# Minibinder design against Rhipicephalus gamma-glutamylcyclotransferase

Target, gamma-glutamylcyclotransferase from Rhipicephalus: MATSSSAGKGHSPDDVLYFAYGSNMWSHRVRIRNPTAKFFDIAELEGYYVDFVDDFKSWQGAAAILKKSTERTTHGVVWTIPKRDIHNLDRQEKEYEAANVTVKLPSGDKVDCRTYFYLTSRPGKENMPSLLYKAVIVAGAIEHKLPNSYIQELMKIPDNGKTQDSNIGVDIDKLRSYVNGYLSL

Starting minibinder, 71 residues: MSRKGRIRRYEITFEAVRGDERNPRVKIIDSTESPEEVAEKFTRELKEKMKEENIFSKLEYKGAREIPRED

Here is the predicted structure of the unmutated complex.
């Protein structure tokens, strides 16, 4: 830690705050690789929106990225993860670059969080997430009660219809129960 | 479009360094510019993006090479 201050409101100095905007918003996904993740709050990251790029074999479709746009806001979930365990998150996100961002909580408070940006790209791909991947993102949004207008935006994202899980370990029955009435798997 | 040089496909390689780990990264760029021009522009834009996004991973440029285009 570069400052003399102790950790901010609501978490231990031995924890890292992590802002998730994709599949890690869903507790049953994030805890597959990060079992010590604990819910902290929902949050907004101003100046970004979630877009989809490339083709990941594990999800059989494009993966979520943050794309800069001054008029847009990304909603997400903030987790605490013990510092000793952050390497698990970095390993899960090995294709992304770690960064620090400032997010706004519903209280109006601002907190600094670790998050992940994607700098790799390949031109000419369709850039559609799989239906499975989109469903996991939507499940996380529903689980944590992100604004309904944002959930509707997520549901409108085009997808490629694929539902196969290539060794990630998604509990498909649990996922269906979360997205019942929103998406059909 | 005017009669410019042909569009070439470049594979730009760089590495993300975290502690002991070096993880390769690739960016594919189509451009009419030379490999040297593409590499210089990519390196400048990468540094700018890292600063703007407060990225704290260490990224090291490794090379640029022309590759066949897939159509």

The site centers on the target's strand from Glu97 to Asn100, nearby Tyr48 and Phe117, and the loop from Leu119 to Pro123. The starting binder meets it with its second strand, the end of its first helix and the loop after that helix, while Arg18 on its first strand reaches target Asp90.

All structures here are computed, so every effect on binding is a prediction rather than a measurement. Each candidate is made from the current lead, the best design so far, and compared with it. Mutations are always in the binder.

## The helix end near target Tyr48

The first candidate has aspartate in place of Glu52, a helix residue that only grazes target Lys68. It is a far poorer predicted binder and has no reliable bound model. So slight a contact hardly explains the loss, but aspartate favors helices less than glutamate does and may unsettle this segment.

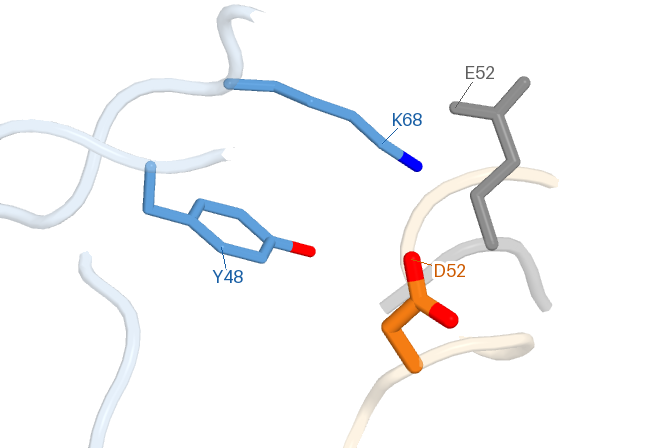
Aspartate in place of Glu52, overlaid on the lead's pose near target Tyr48 and Lys68, with the old side chain gray, the new one orange and target residues blue. Only one of the repeated predictions is pictured each time, with dashes for its possible hydrogen bonds; the text follows the consensus of the predictions, so the two can differ.

Next comes glycine in place of Glu53, a helix residue that hydrogen-bonds to target Tyr48 and rests against both Tyr48 and Phe117. The result is a much poorer predicted binder whose placement on the target is uncertain. Having no side chain, glycine probably leaves those rings uncovered and loosens the helix.

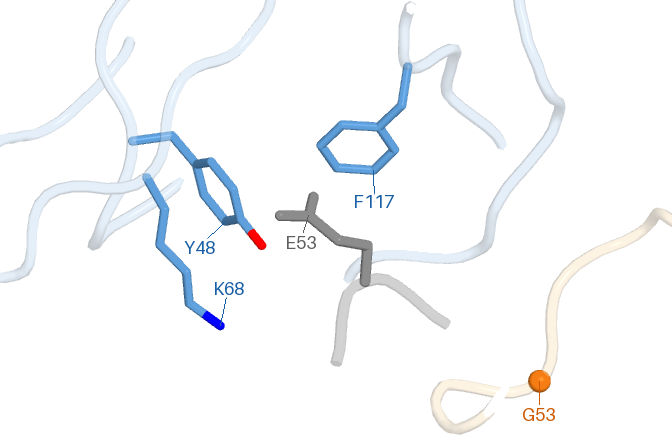
Glycine in place of Glu53, overlaid on the lead's pose near target Tyr48, Lys68 and Phe117.

Proline in place of Glu53 alters the same contact with target Tyr48 and Phe117. This too is a far poorer predicted binder, with no dependable pose. Proline lacks the backbone NH that helical hydrogen bonding requires, so it likely distorts the helix end.

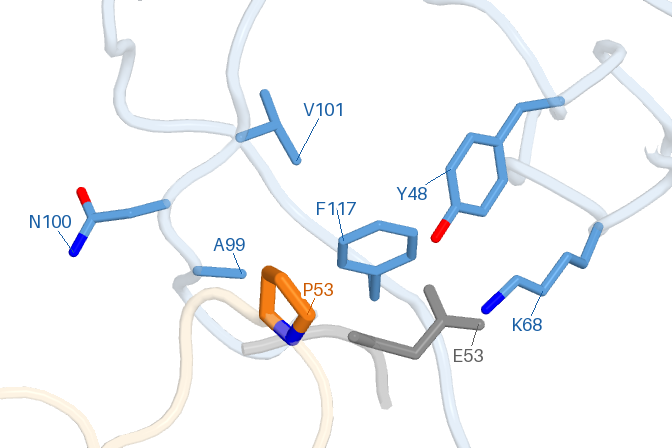
Proline in place of Glu53, overlaid on the lead's pose near target Tyr48, Asn100 and Phe117.

## The second strand and the loop after the helix

On the second strand, a candidate puts glutamine in place of Lys27, which just brushes target Leu119 and Ser121. It is a better predicted binder and becomes the current lead. Gln27 lies against target Thr120 and hydrogen-bonds to the backbone of Ser121. Elsewhere, binder Met50 gains contact with target Leu119, while binder Asn54 loses a hydrogen bond to the backbone of target Asn100. The neutral amide probably suits the exposed backbone of the target loop better than a long, charged lysine.

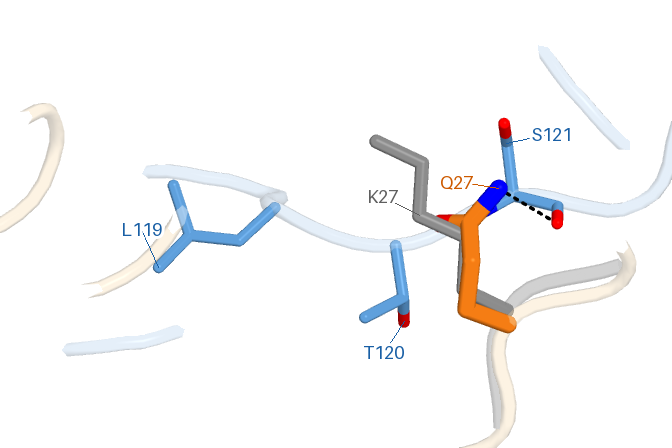
Glutamine in place of Lys27, beside target Leu119, Thr120 and Ser121.

Two mutations come together: tyrosine in place of Gln27 and tyrosine in place of Phe56. Gln27 holds the contacts just described, while Phe56, in the binder's loop, pairs its backbone with target Ala98 and nestles against Ala98, Ala99, Asn100 and Arg114. The pair makes a poorer predicted binder. Tyr56 keeps those contacts and adds a hydrogen bond to target Arg114. Tyr27 lies along target Leu119 to Ser121 without glutamine's hydrogen bond, and binder Met50 leaves Leu119. The missing bond may matter, but neither mutation can be blamed alone.

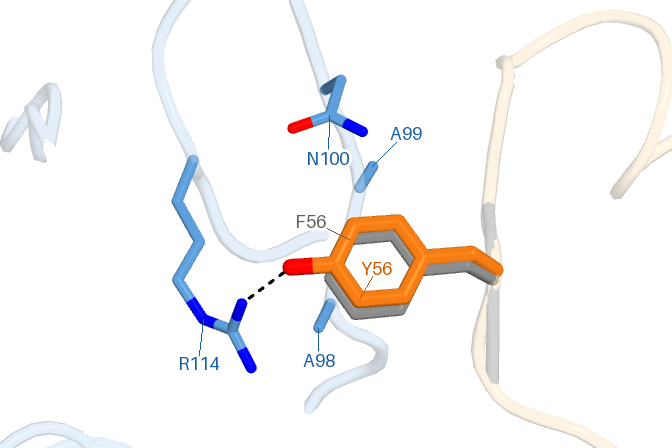
Tyrosine in place of Phe56, beside target Ala98, Ala99, Asn100 and Arg114.

Another candidate combines serine in place of Asn54 with tryptophan in place of Phe56. The old residues make backbone-to-backbone hydrogen bonds with target Asn100 and Ala98, respectively. This is a much poorer predicted binder, and no trustworthy complex emerges. A changed loop shape, the larger ring or both could disturb the pairing with the target strand.

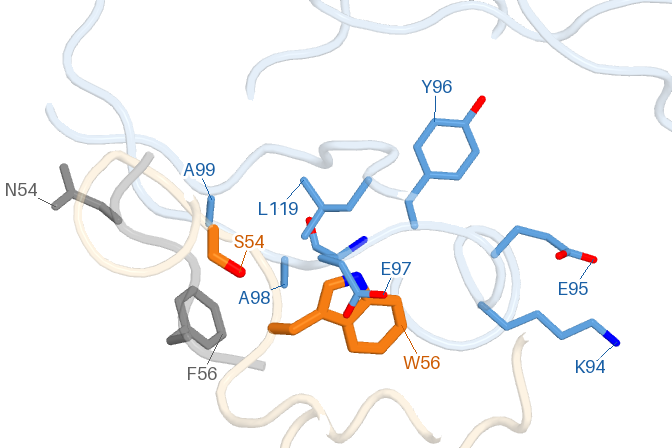
Serine in place of Asn54 and tryptophan in place of Phe56, overlaid on the lead's pose near target Lys94 to Ala99 and Leu119.

Between those positions, threonine goes in place of Ile55, which touches target Glu97, Ala99, Phe117 and Leu119. The candidate is a far poorer predicted binder and cannot be placed with confidence. Threonine keeps the branched shape but is smaller and carries a hydroxyl, which probably fits this largely nonpolar patch badly.

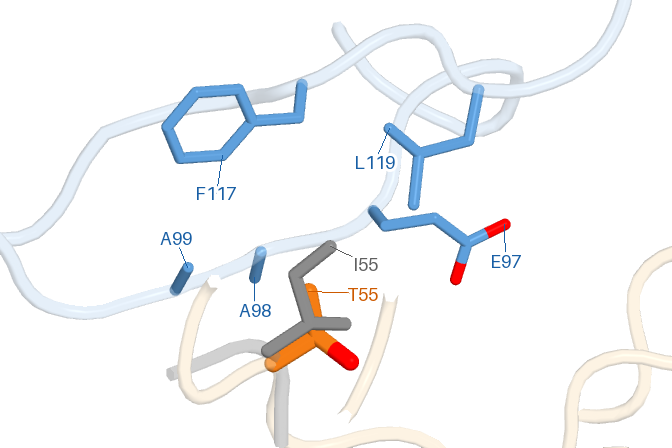
Threonine in place of Ile55, among target Glu97, Ala99, Phe117 and Leu119.

## The target's aromatic patch and neighboring loop

Back on the helix, tyrosine in place of Glu53 exchanges the acid beside target Tyr48 and Phe117 for a ring. As a predicted binder it is about level with the current lead, which stays. Tyr53 contacts target Tyr48, Lys68, Phe117 and Leu119, and binder Glu52 settles against Lys68. However, the hydrogen bond to Tyr48 goes, binder Met50 leaves target Leu119, and binder Ile55 leaves target Ala99. The gains and losses plausibly cancel.

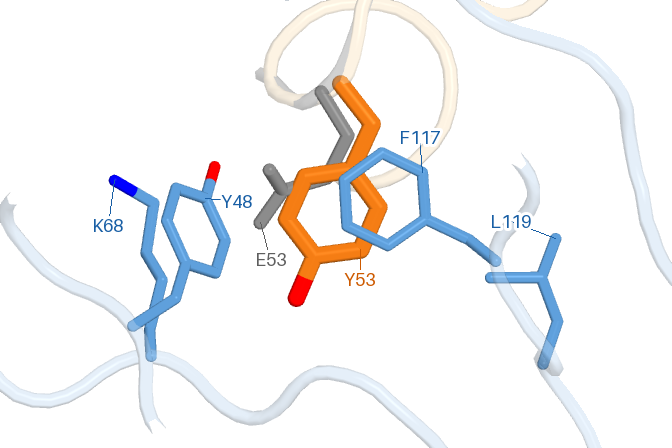
Tyrosine in place of Glu53, beside target Tyr48, Lys68, Phe117 and Leu119.

Tyrosine in place of Gln27 is now paired with arginine in place of Leu59. Gln27 engages target Thr120 and Ser121, whereas Leu59, on the third strand, only skims target Glu97 and Leu119. The outcome is a poorer predicted binder. Arg59 forms a salt bridge with Glu97 and binder Asn54 regains its bond to target Asn100, but Tyr27 merely leans on Ser121. Binder Ile28 and Leu46 also lose contact with target Pro123 and Leu119, respectively. Both Tyr27 candidates give up glutamine's hydrogen bond, which suggests a shared cause without isolating it.

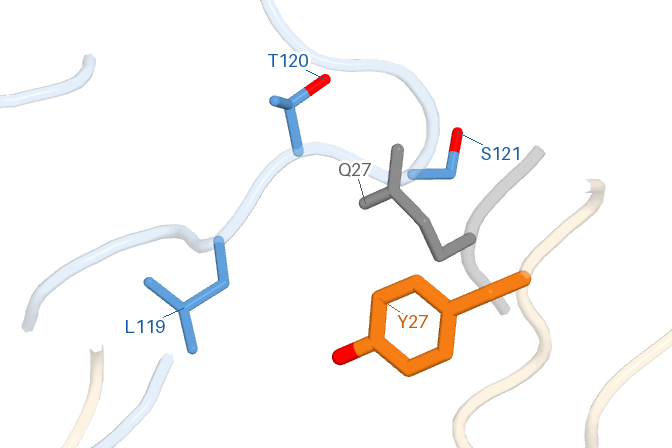
Tyrosine in place of Gln27, beside target Leu119, Thr120 and Ser121.

The next candidate has alanine in place of Ile28 and glycine in place of Leu59. Ile28 sits against target Arg122 and Pro123, while Leu59 hardly reaches the target. It is neither a clearly better nor a clearly poorer predicted binder, and is not carried forward. Ala28 makes only glancing contact, Gly59 makes no lasting contact, and binder Leu46 leaves target Leu119. New interactions may compensate: binder Asp30 meets target Pro123, and binder Glu70 forms a salt bridge with target Arg122.

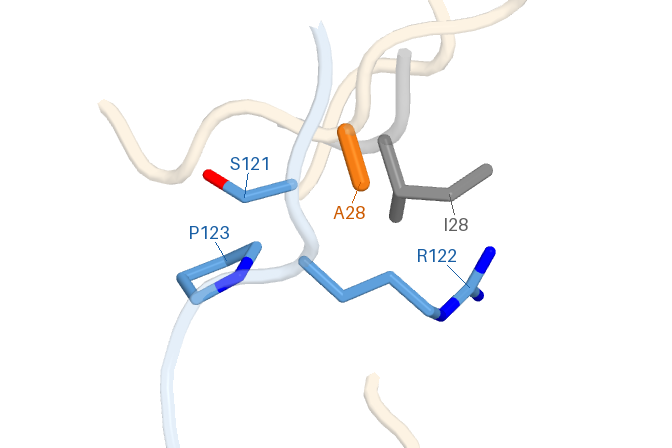
Alanine in place of Ile28, beside target Ser121, Arg122 and Pro123.

## The acidic edge at target Glu97

Glutamate in place of Arg25 reverses a charge on the second strand. The arginine hydrogen-bonds to the backbone of target Lys94 and Tyr96, lies against Glu95 and forms a salt bridge with Glu97. A far poorer predicted binder results, with no convincing bound arrangement. Glutamate cannot donate those hydrogen bonds and is probably repelled by the two target acids.

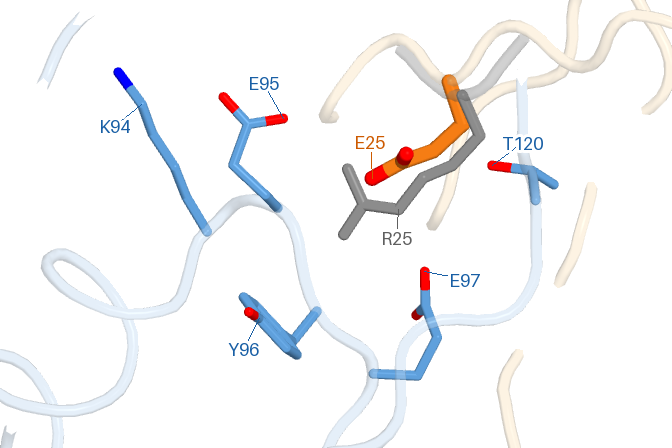
Glutamate in place of Arg25, overlaid on the lead's pose near target Lys94, Glu95, Tyr96 and Glu97.

## The nonpolar contacts around target Phe117, Ala99 and Pro123

One candidate joins asparagine in place of Lys4 with leucine in place of Glu53. Lys4 is a loop residue with no stable target contact, and Glu53 touches target Tyr48 and Phe117. This is a better predicted binder, and both mutations pass into the current lead. Leu53 rests on target Phe117 and Leu119, while Asn4 stays out of the interface. Binder Met50 and Ile55 lose contact with target Leu119 and Ala99, respectively. A compact, helix-friendly hydrophobic residue at 53 is the likelier source of the gain, though the two mutations are not tested separately.

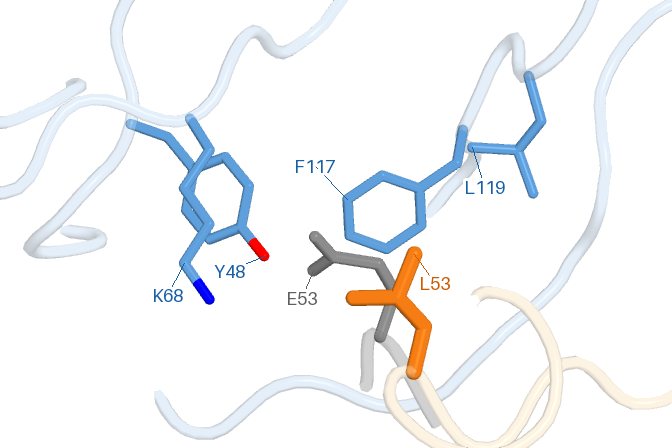
Leucine in place of Glu53, beside target Tyr48, Lys68, Phe117 and Leu119.

Tryptophan in place of Phe56 now appears alone, where phenylalanine covers target Ala98, Ala99, Asn100 and Arg114. It gives a poorer predicted binder. Trp56 retains the backbone bond to Ala98 and most of the packing, but loses Asn100. The larger ring seems to match this surface less closely.

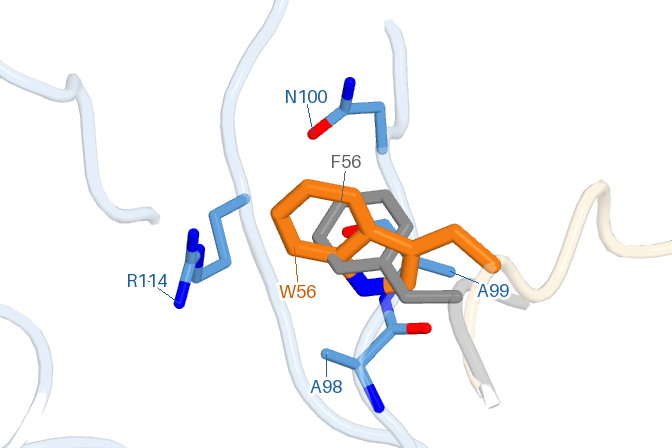
Tryptophan in place of Phe56, beside target Ala98, Ala99, Asn100 and Arg114.

With threonine in place of Ile28, the side chain against target Arg122 and Pro123 becomes smaller and polar. The candidate is a poorer predicted binder. Thr28 keeps both contacts and pairs its backbone with target Ser121, but binder Gln27 loses its hydrogen bond to that serine. Since alanine is tolerated here alongside Gly59, size alone is an unlikely explanation, and the disturbance of Gln27 may matter more.

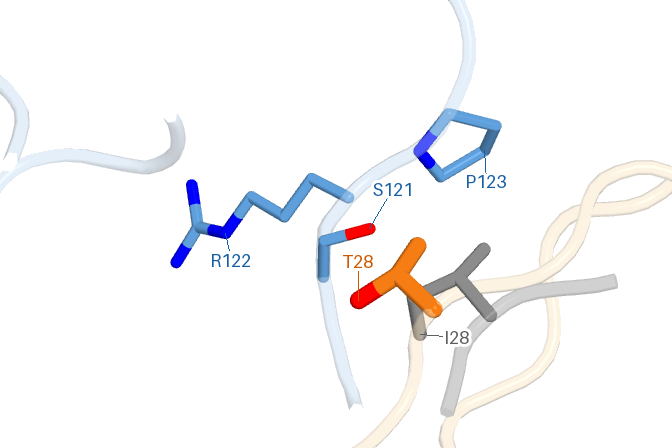
Threonine in place of Ile28, beside target Ser121, Arg122 and Pro123.

## The two ends of the first helix

Early in the helix, a candidate carries isoleucine in place of Pro35, which has no persistent contact with the target. It is a better predicted binder and takes over as the current lead. Ile35 makes no steady contact either, so the interface does not explain the gain. An effect on the binder's own fold is possible.

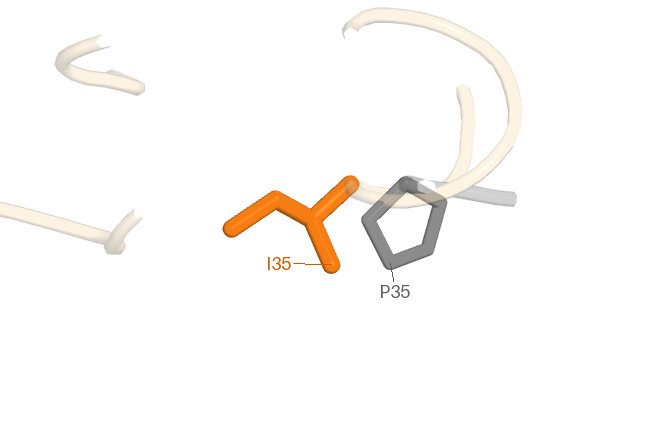
Isoleucine in place of Pro35, with no target residue near enough to be drawn.

Aspartate in place of Glu52 is tried on this new lead, where the glutamate has no regular target partner. Once again it makes a far poorer predicted binder. Asp52 forms a salt bridge with target Lys68, and binder Phe14, Leu53 and Asn54 gain contacts with target Leu119, Tyr48 and Asn100, respectively. Meanwhile, binder Val26 loses its backbone hydrogen bond to target Thr120 and its contact with Arg122, and binder Gln27 loses its bond to target Ser121. The shorter acid may alter the helix end and shift the binder at the second strand's expense, a cost the added contacts apparently do not repay.

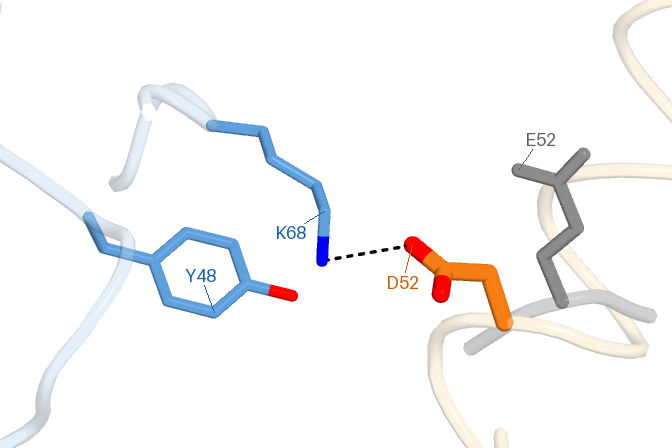
Aspartate in place of Glu52, beside target Tyr48 and Lys68.

## The whole interface

The best design has asparagine in place of Lys4, glutamine in place of Lys27, isoleucine in place of Pro35 and leucine in place of Glu53. It is a far better predicted binder than the starting design, and its interface is modeled with confidence.

Its sequence: MSRNGRIRRYEITFEAVRGDERNPRVQIIDSTESIEEVAEKFTRELKEKMKELNIFSKLEYKGAREIPRED

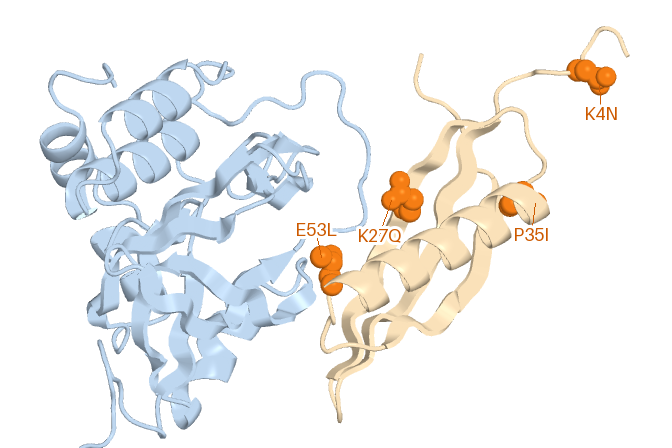
The whole final complex, with the target pale blue, the binder pale orange and the side chains that differ from the start as orange spheres.

The predictions favor a nonpolar center over target Phe117 and Leu119. Binder Ile55 and Leu53 cover both, Leu46 and Lys49 add packing on Leu119, and Phe42 meets neighboring target Thr120. At binder position 56, phenylalanine is preferred to tryptophan against target Ala98 to Asn100 and Arg114, while tyrosine is untested on its own.

Around that center, the predictions favor side chains that hydrogen-bond to the target's backbone: glutamine at 27 for Ser121, and arginine at 25 for Lys94 and Tyr96, where it also pairs with Glu97. Binder Val26 and Ile28 hold the target loop from Thr120 to Pro123. Binder Arg18, never varied, forms a salt bridge with target Asp90, although it lies near the like charge of target Arg114. Away from the interface, isoleucine is favored over proline at 35.

The models argue against aspartate at 52, glycine or proline at 53, threonine at 28 or 55, glutamate at 25 and, less certainly, tyrosine at 27. They favor keeping the second strand's hydrogen bonds to the target loop over trading them for a new salt bridge elsewhere.